# Side-chain replacements in a minibinder against a Haloarcula protein

The target is the halobacterial output domain-containing protein from Haloarcula.

Target sequence: MTRHVQPTESVSEAVVKAVSTTEDCRPTALPPLYNAVNPEALDKIFTVTNNETPTRSGQITFQYSDSVVRIRTNGSPTVQASKRSEGSE

Starting minibinder sequence: SPEDEKIIKAVIKPVEKAIKEGKSDQQINTVLLEHLSEIDSQRLIKRIVEELKRRYPGIFTISFNN

Structure prediction before any mutation:
């Protein structure tokens, strides 16, 4: 699933919501996000830099719970979460 | 530039220290992210990430400019 980060939420909050939706569970059922990534640093690096400078154009990919998370910043930040593929061979 | 190299070194040094201390890949990426979050220049961030990926392939999950 893909989630646009809302103006009133942090990137970290968006990650937890995206993963809980993907895994069909309550956010409180997920492990702490800091087991996968420092939420404070994550929020800082993907904050749109005051709209007066070019937005950081990049992505971070990491595993969190049973999902793979990809965060992209091509303007407004988006969070993509999908269940880890175990190899559907 | 000499200022760029100083900034790049200031980020790489603590990341390399974490590697030498045997921290997990996740902890190492967190150290990098913490230092990158203080840099406003996307050009420098890209250079740092590219250099670390060159030196230590397979550790880093951060990329810029796709």
């Amino acid at each position: 699933m893909t989630r646009h980060v809302q103006p009133t939420e942090s990137v970290s909050e968006a990650v937890v919501k995206a993963v809980s939706t993907t895994e069909d569970c309550r956010p409180t059922a997920l492990p702490p996000l800091y087991n996968a990534v420092n939420p404070e640093a994550l929020d800082k690096i993907f904050t749109v830099t005051n709209n007066e400078t070019p937005t950081r154009s990049g992505q971070i990919t990491f595993q969190y719970s049973d999902s793979v998370v990809r965060i992209r910043t091509n303007g407004s930040p988006t969070v993509q979460a999908s269940k880890r593929s175990e190899g559907s061979e | 530039s000499p200022e760029d190299e100083k900034i790049i070194k200031a980020v790489i040094k603590p990341v390399e220290k974490a590697i030498k201390e045997g921290k997990s890949d996740q902890q190492i990426n967190t150290v990098l992210l913490e230092h990158l979050s203080e840099i406003d220049s996307q050009r420098l961030i890209k250079r740092i990430v590219e250099e670390l990926k060159r030196r230590y392939p397979g550790i880093f999950t951060i990329s810029f400019n796709n």

All structures and binding effects described here are computed predictions rather than measurements.

## Helix 3 and the paired strand

Following E38D+Q42M, the binder is predicted to bind the target about as strongly as before. Binder D38, in helix 2, keeps the salt bridge to target K44 despite its shorter side chain. In helix 3, binder M42 rests against target R56 as the glutamine does, but lacks its hydrogen bond to the backbone of target S57. Binder L33 also gains a contact with target I60. The starting sequence remains the working design, the best so far and the basis for further replacements.

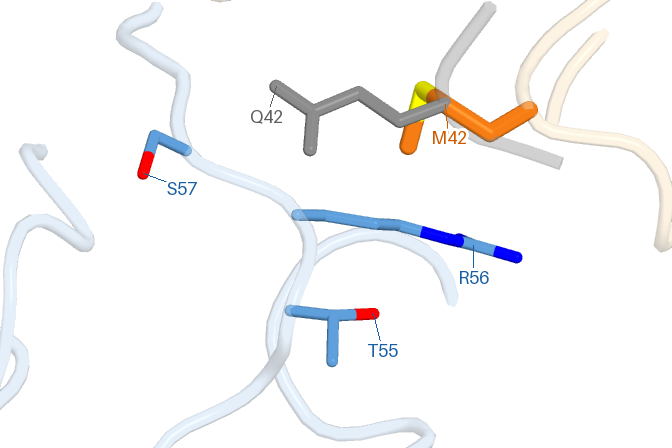
Binder Q42M near target T55, R56 and S57, with the old side chain in gray, the new one in orange and target residues in blue. Here and below, any dashes link polar atoms that lie close in one sampled model; the discussion ignores those that don't recur across predictions.

The computed reading of S63T is probably no real difference in affinity. Binder position 63 lies in the strand that pairs with the target, and both serine and threonine form a backbone hydrogen bond with target Q59, an interaction that needs no particular side chain. Binder F64 loses its contact with target G58. The replacement is not kept.

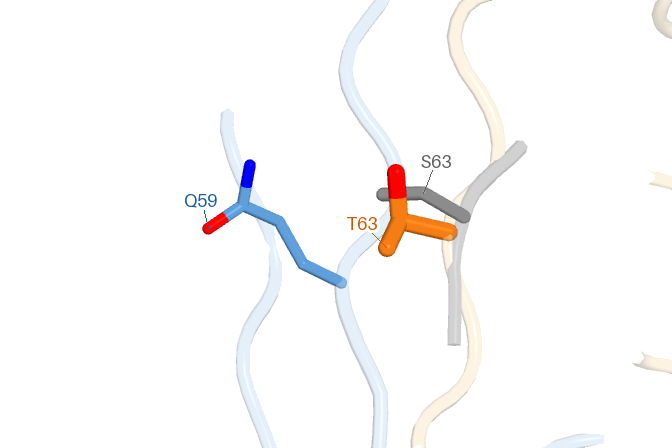
Binder S63T beside target Q59.

T61S+S63T is likely a wash for predicted binding. In the loop leading into the binder's strand, S61 preserves the hydrogen bonding to target T61 and adds close contact with it, while binder T63 stays paired with target Q59. Exchanging these small hydroxyl residues leaves the pairing intact, and the working design is unchanged.

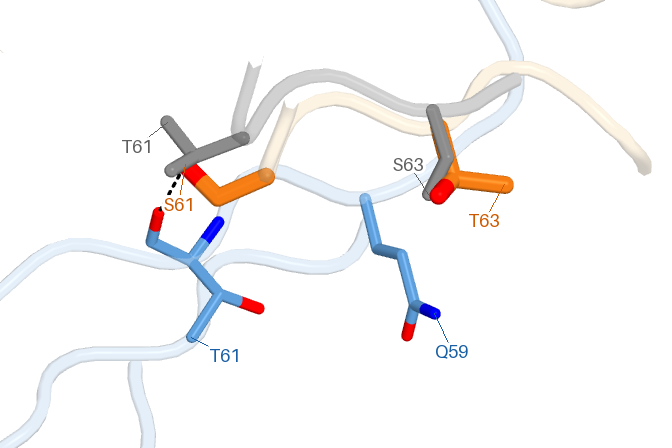
Binder T61S+S63T with target Q59 and T61.

Following Q42Y, the binder is predicted to bind more strongly. Like the glutamine, binder Y42 lies against target R56 and hydrogen-bonds to the backbone of target S57, although the backbone hydrogen bond from binder I39 to target R56 disappears. An aromatic ring may offer the arginine a broader, more rigid surface, while the hydroxyl supplies a polar group that methionine lacks. Q42Y enters the working design.

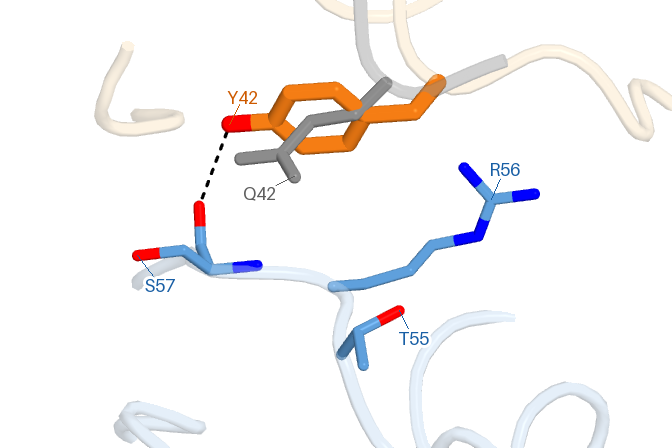
Binder Q42Y with target T55, R56 and S57.

## Helix 2 and the neighboring strand

The prediction for L33K is probably a large loss in affinity. Binder L33, in helix 2, nestles against target A41, L42 and I45, whereas the lysine design cannot be placed reliably on the target. A plausible cause is the cost of burying a charge in this nonpolar patch. Leucine is retained.

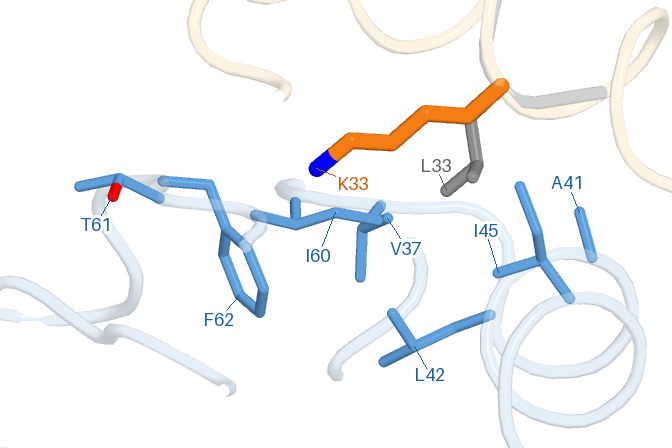
Binder L33K, overlaid on the working design's pose, among target V37, A41, L42, I45 and I60.

S63T, now alongside Y42, is likely neutral for modelled affinity. The backbone hydrogen bond between the binder's strand and target Q59 persists, and the added methyl group finds no new partner. The working design keeps serine.

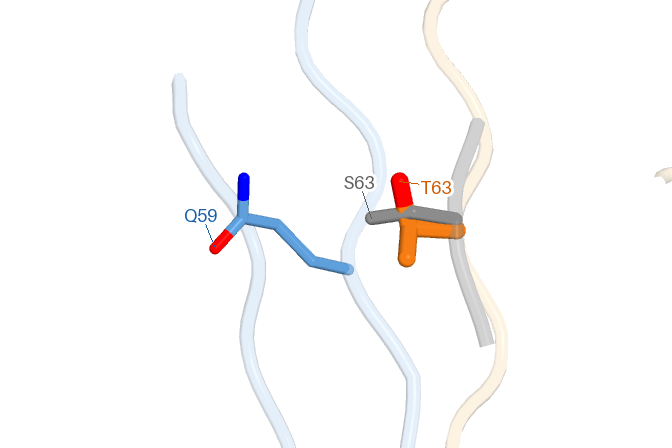
Binder S63T opposite target Q59.

Following T61D, binding is expected to be about as strong as before. In the binder's loop, aspartate maintains backbone pairing and packing with target T61 but gives up the threonine's side-chain hydrogen bond to that residue's backbone. Binder L33 picks up target I60. The hydroxyl at binder position 61 thus appears dispensable, though the replacement is not carried forward.

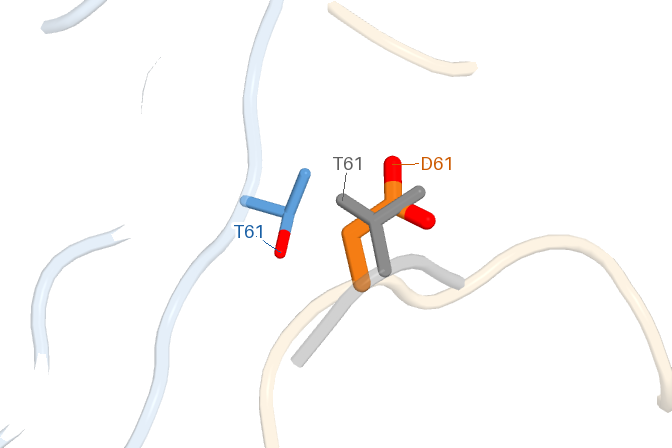
Binder T61D beside target T61.

For Q26R+F64V, the computed result is probably a large drop in affinity. In the working design, Q26 of helix 2 only grazes target A36 and Q63, while F64 of the strand sits against target I45 and G58. No dependable bound arrangement emerges for the new design. Valine may leave a gap where the ring sits, and arginine adds length and charge, but this design cannot separate their effects. Both are discarded.

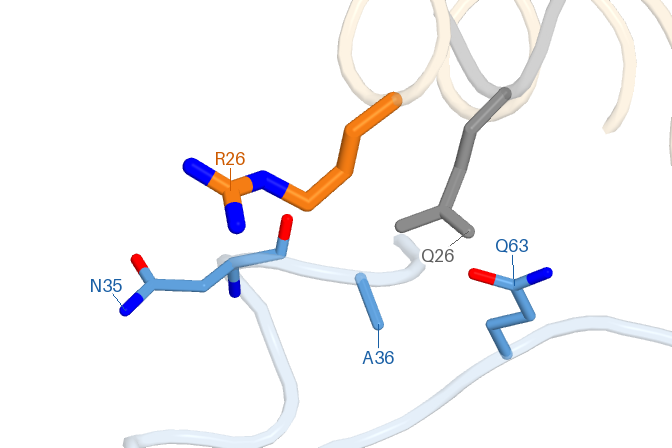
Binder Q26R with target N35, A36 and Q63.

Q26F is likely a major setback for predicted binding. It exchanges a flexible amide in helix 2 for a bulky nonpolar ring, and the binder's position on the target becomes uncertain. The light contacts of binder Q26 with target A36 and Q63 do not explain so large an effect. Glutamine stays.

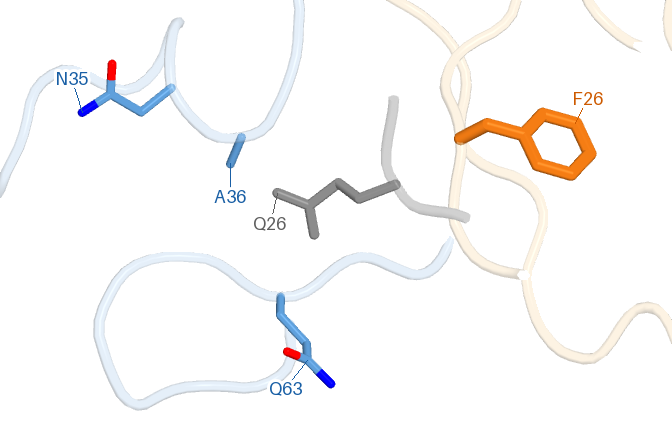
Binder Q26F, superimposed on the working design's pose, near target N35, A36 and Q63.

Following F64N, the binder is predicted to bind far more weakly. The ring of binder F64 extends from the strand to target I45 and G58, and with asparagine there is no trustworthy model of the complex. A small polar side chain presumably covers this surface poorly. The result is consistent with a need for nonpolar bulk, which valine also reduces, and F64 is retained.

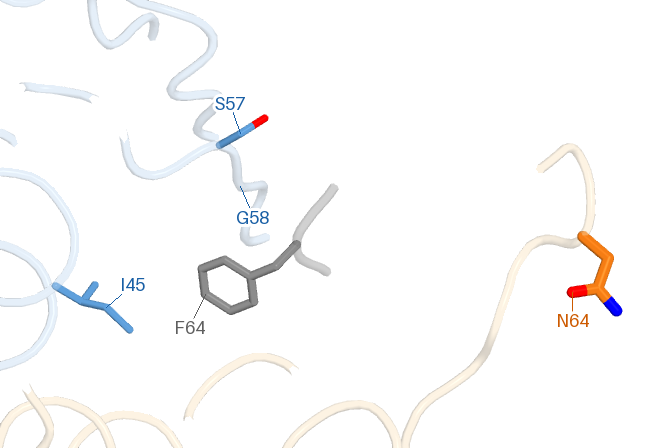
Binder F64N, overlaid on the working design's pose, with target I45, S57 and G58.

The modelled effect of L36I+T61S is probably a loss in affinity. Binder L36, in helix 2, brushes target I45, and binder T61 pairs with target T61, but the new design's placement is too uncertain to assign contacts. Because T61S is tolerated in an earlier combination, suspicion falls on isoleucine, whose branching near the backbone suits helices less well. L36I is not examined alone, so this remains an inference. Neither replacement is kept.

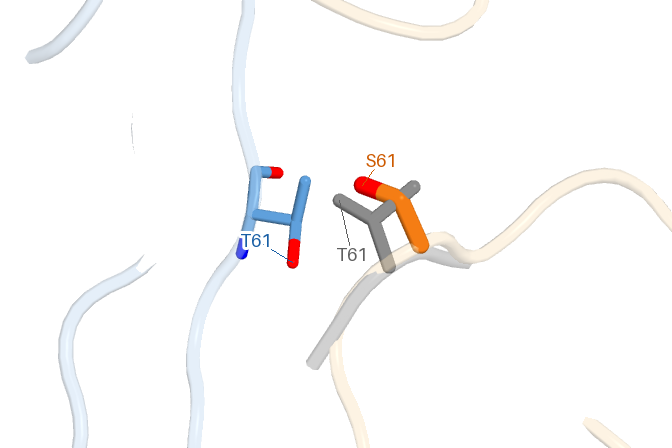
Binder T61S, laid onto the working design's pose, beside target T61.

## The contact face of helix 2

L33Y+S37Y is likely a severe setback for computed affinity. In the working design, L33 meets target A41, L42 and I45, and S37, a helical turn away, also touches target A41. The design with both tyrosines has no well-defined binding mode. The rings may crowd a closely fitting surface, although either replacement could be responsible, and both are dropped.

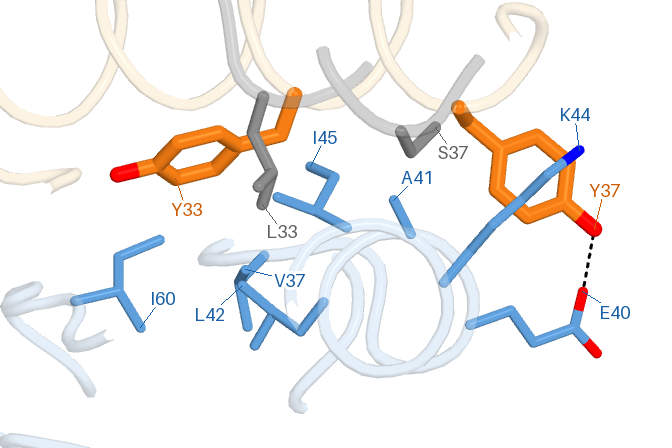
Binder L33Y+S37Y facing target residues including A41, L42, K44 and I45.

Following Q26I, the binder is expected to bind much more weakly. The glutamine's glancing contacts with target A36 and Q63 again offer little explanation, and the isoleucine design yields no reliable complex for comparison. Together with Q26F, this suggests that binder position 26 depends on glutamine's particular shape or hydrogen-bonding ability. The working design is unchanged.

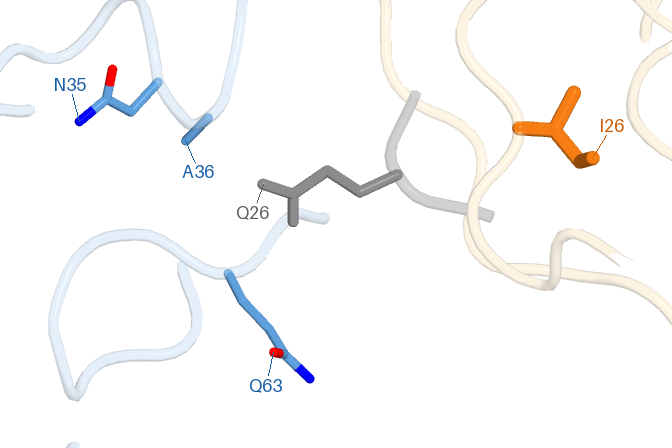
Binder Q26I, superimposed on the working design's pose, with target N35, A36 and Q63.

The computed reading of S37E is probably a large loss in affinity. Binder S37 fits against target A41, whereas the glutamate design finds no convincing placement. Although target K44 is nearby and could in principle form a salt bridge, a longer, charged side chain may be hard to accommodate where the helices approach closely. Limited room would also fit the design containing S37Y. Serine is retained.

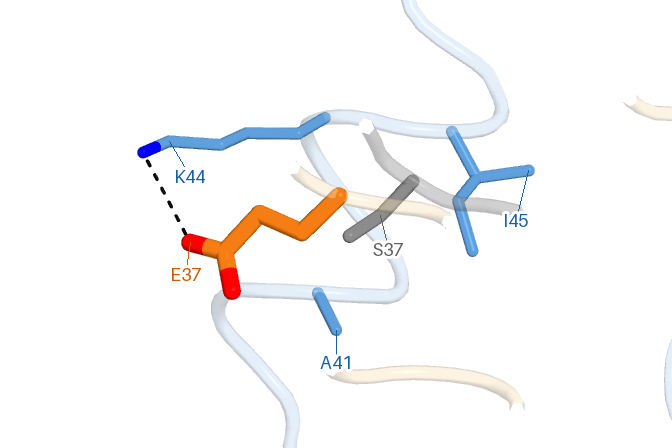
Binder S37E with target A41, K44 and I45.

## Helix 3 and its preceding loop

D40N is likely a wash for predicted affinity. Binder D40, in the loop between helices 2 and 3, forms a salt bridge with target R56 in the starting complex but has no persistent partner in the working design. Asparagine only skims target V48 and E52. The charge appears to matter little in this setting, and the replacement is not adopted.

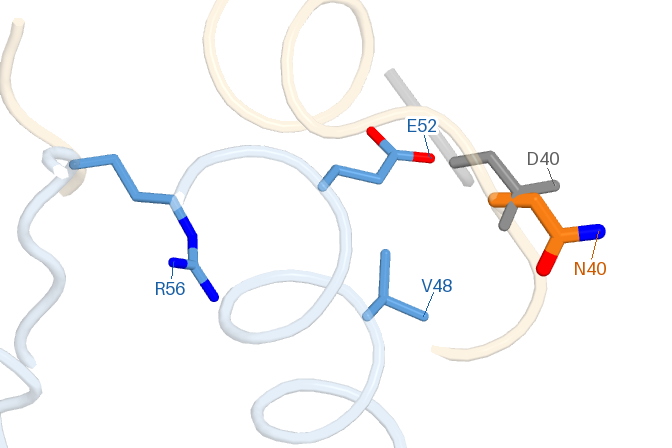
Binder D40N near target V48, E52 and R56.

Following I45M+E50D, both in helix 3, the binder is predicted to bind more strongly. Binder I45 makes no lasting contact with the target, while the longer M45 just reaches target R56. Binder position 50 has no steady partner with either acid. Elsewhere, binder S37 gains contact with target I45, and binder I62 with target F46. A subtle reseating of the interface may account for the gain, which cannot be assigned to either replacement alone. Both join the working design.

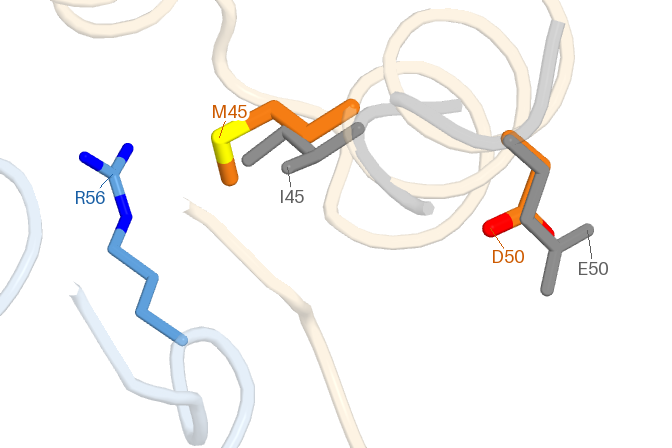
Binder I45M+E50D with target R56.

## The strand and the residues leading into it

The prediction for T61L is probably a gain in affinity. Binder T61 hydrogen-bonds to and rests against target T61, whereas leucine in this loop position lies against target I60 instead. Binder Y42 adds a contact with target P54, and binder I62 with target I45. Meanwhile, binder Q26 loses target A36, and binder L33 loses target A41 and L42. Nonpolar contact with target I60, seen with neither serine nor aspartate, is a plausible source of the benefit, though the wider rearrangement may contribute. T61L is carried forward.

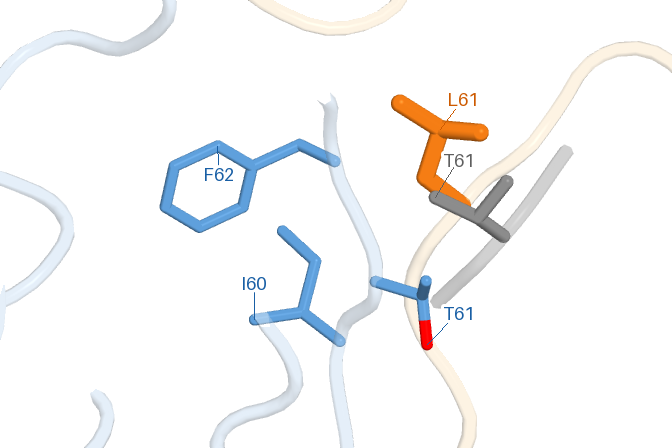
Binder T61L with target I60, T61 and F62.

R54K+S63T is likely an improvement in modelled binding. Neither arginine nor lysine at binder position 54, in helix 3, consistently touches the target, and binder T63 keeps the serine's backbone hydrogen bond with target Q59. Binder E34 gains packing against target N38, while binder I62 loses it against target I45. These shifts do not clearly explain the result. S63T alone makes little difference in earlier designs and R54K is not isolated, so the credit stays with the pair. Both are kept.

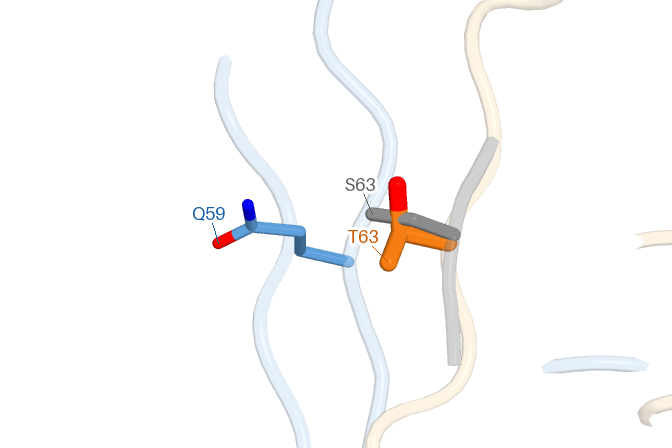
Binder S63T next to target Q59.

## The interface as a whole

The best design overall carries Q42Y+I45M+E50D+R54K+T61L+S63T. It is predicted to bind far better than the starting minibinder, and its interface is modelled with confidence.

Final sequence: SPEDEKIIKAVIKPVEKAIKEGKSDQQINTVLLEHLSEIDSYRLMKRIVDELKKRYPGIFLITFNN

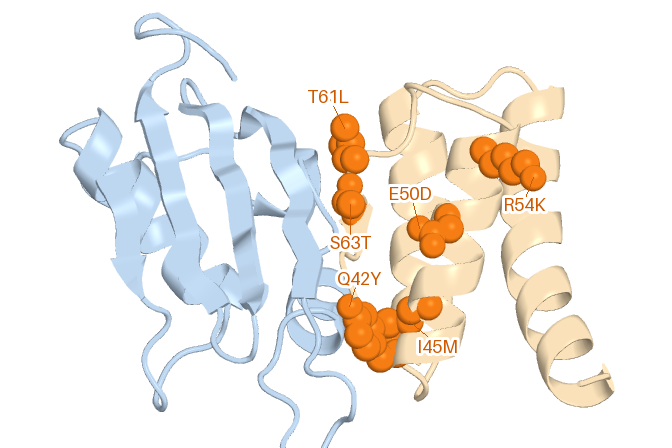
The whole final complex, with the target in pale blue, the binder in pale orange and side chains that differ from the start as orange spheres.

The predictions favor a binder that pairs its backbone with the target's strand and covers the adjacent nonpolar surface. In the final complex, binder L61, T63 and N65 form backbone hydrogen bonds with target T61, Q59 and S57, respectively, so leucine at position 61 is compatible with the pairing. Binder L33, L61, I62 and F64 together cover target I45, F46 and I60. Hydrophobic side chains suit these positions, and lysine at 33 or asparagine at 64 is strongly disfavored.

Around target R56, the predictions favor tyrosine at binder position 42, where it contacts target E52, P54 and R56 and hydrogen-bonds to the backbone of target S57. Binder M45 also lies against that arginine, but its benefit is seen only together with D50, just as K54 and T63 are favored only as a pair.

Along helix 2, the predictions favor the original side chains. Binder position 37 suits a small residue, with serine fitting against target A41, K44 and I45. Binder E34 hydrogen-bonds to target N38, and an acid at binder position 38 pairs with target K44. Binder Q26 hydrogen-bonds to the backbone of target N35 in the final complex, which a nonpolar side chain could not do. The predictions argue against phenylalanine or isoleucine at 26 and glutamate at 37, as well as the combinations Q26R+F64V, L33Y+S37Y and, less severely, L36I+T61S.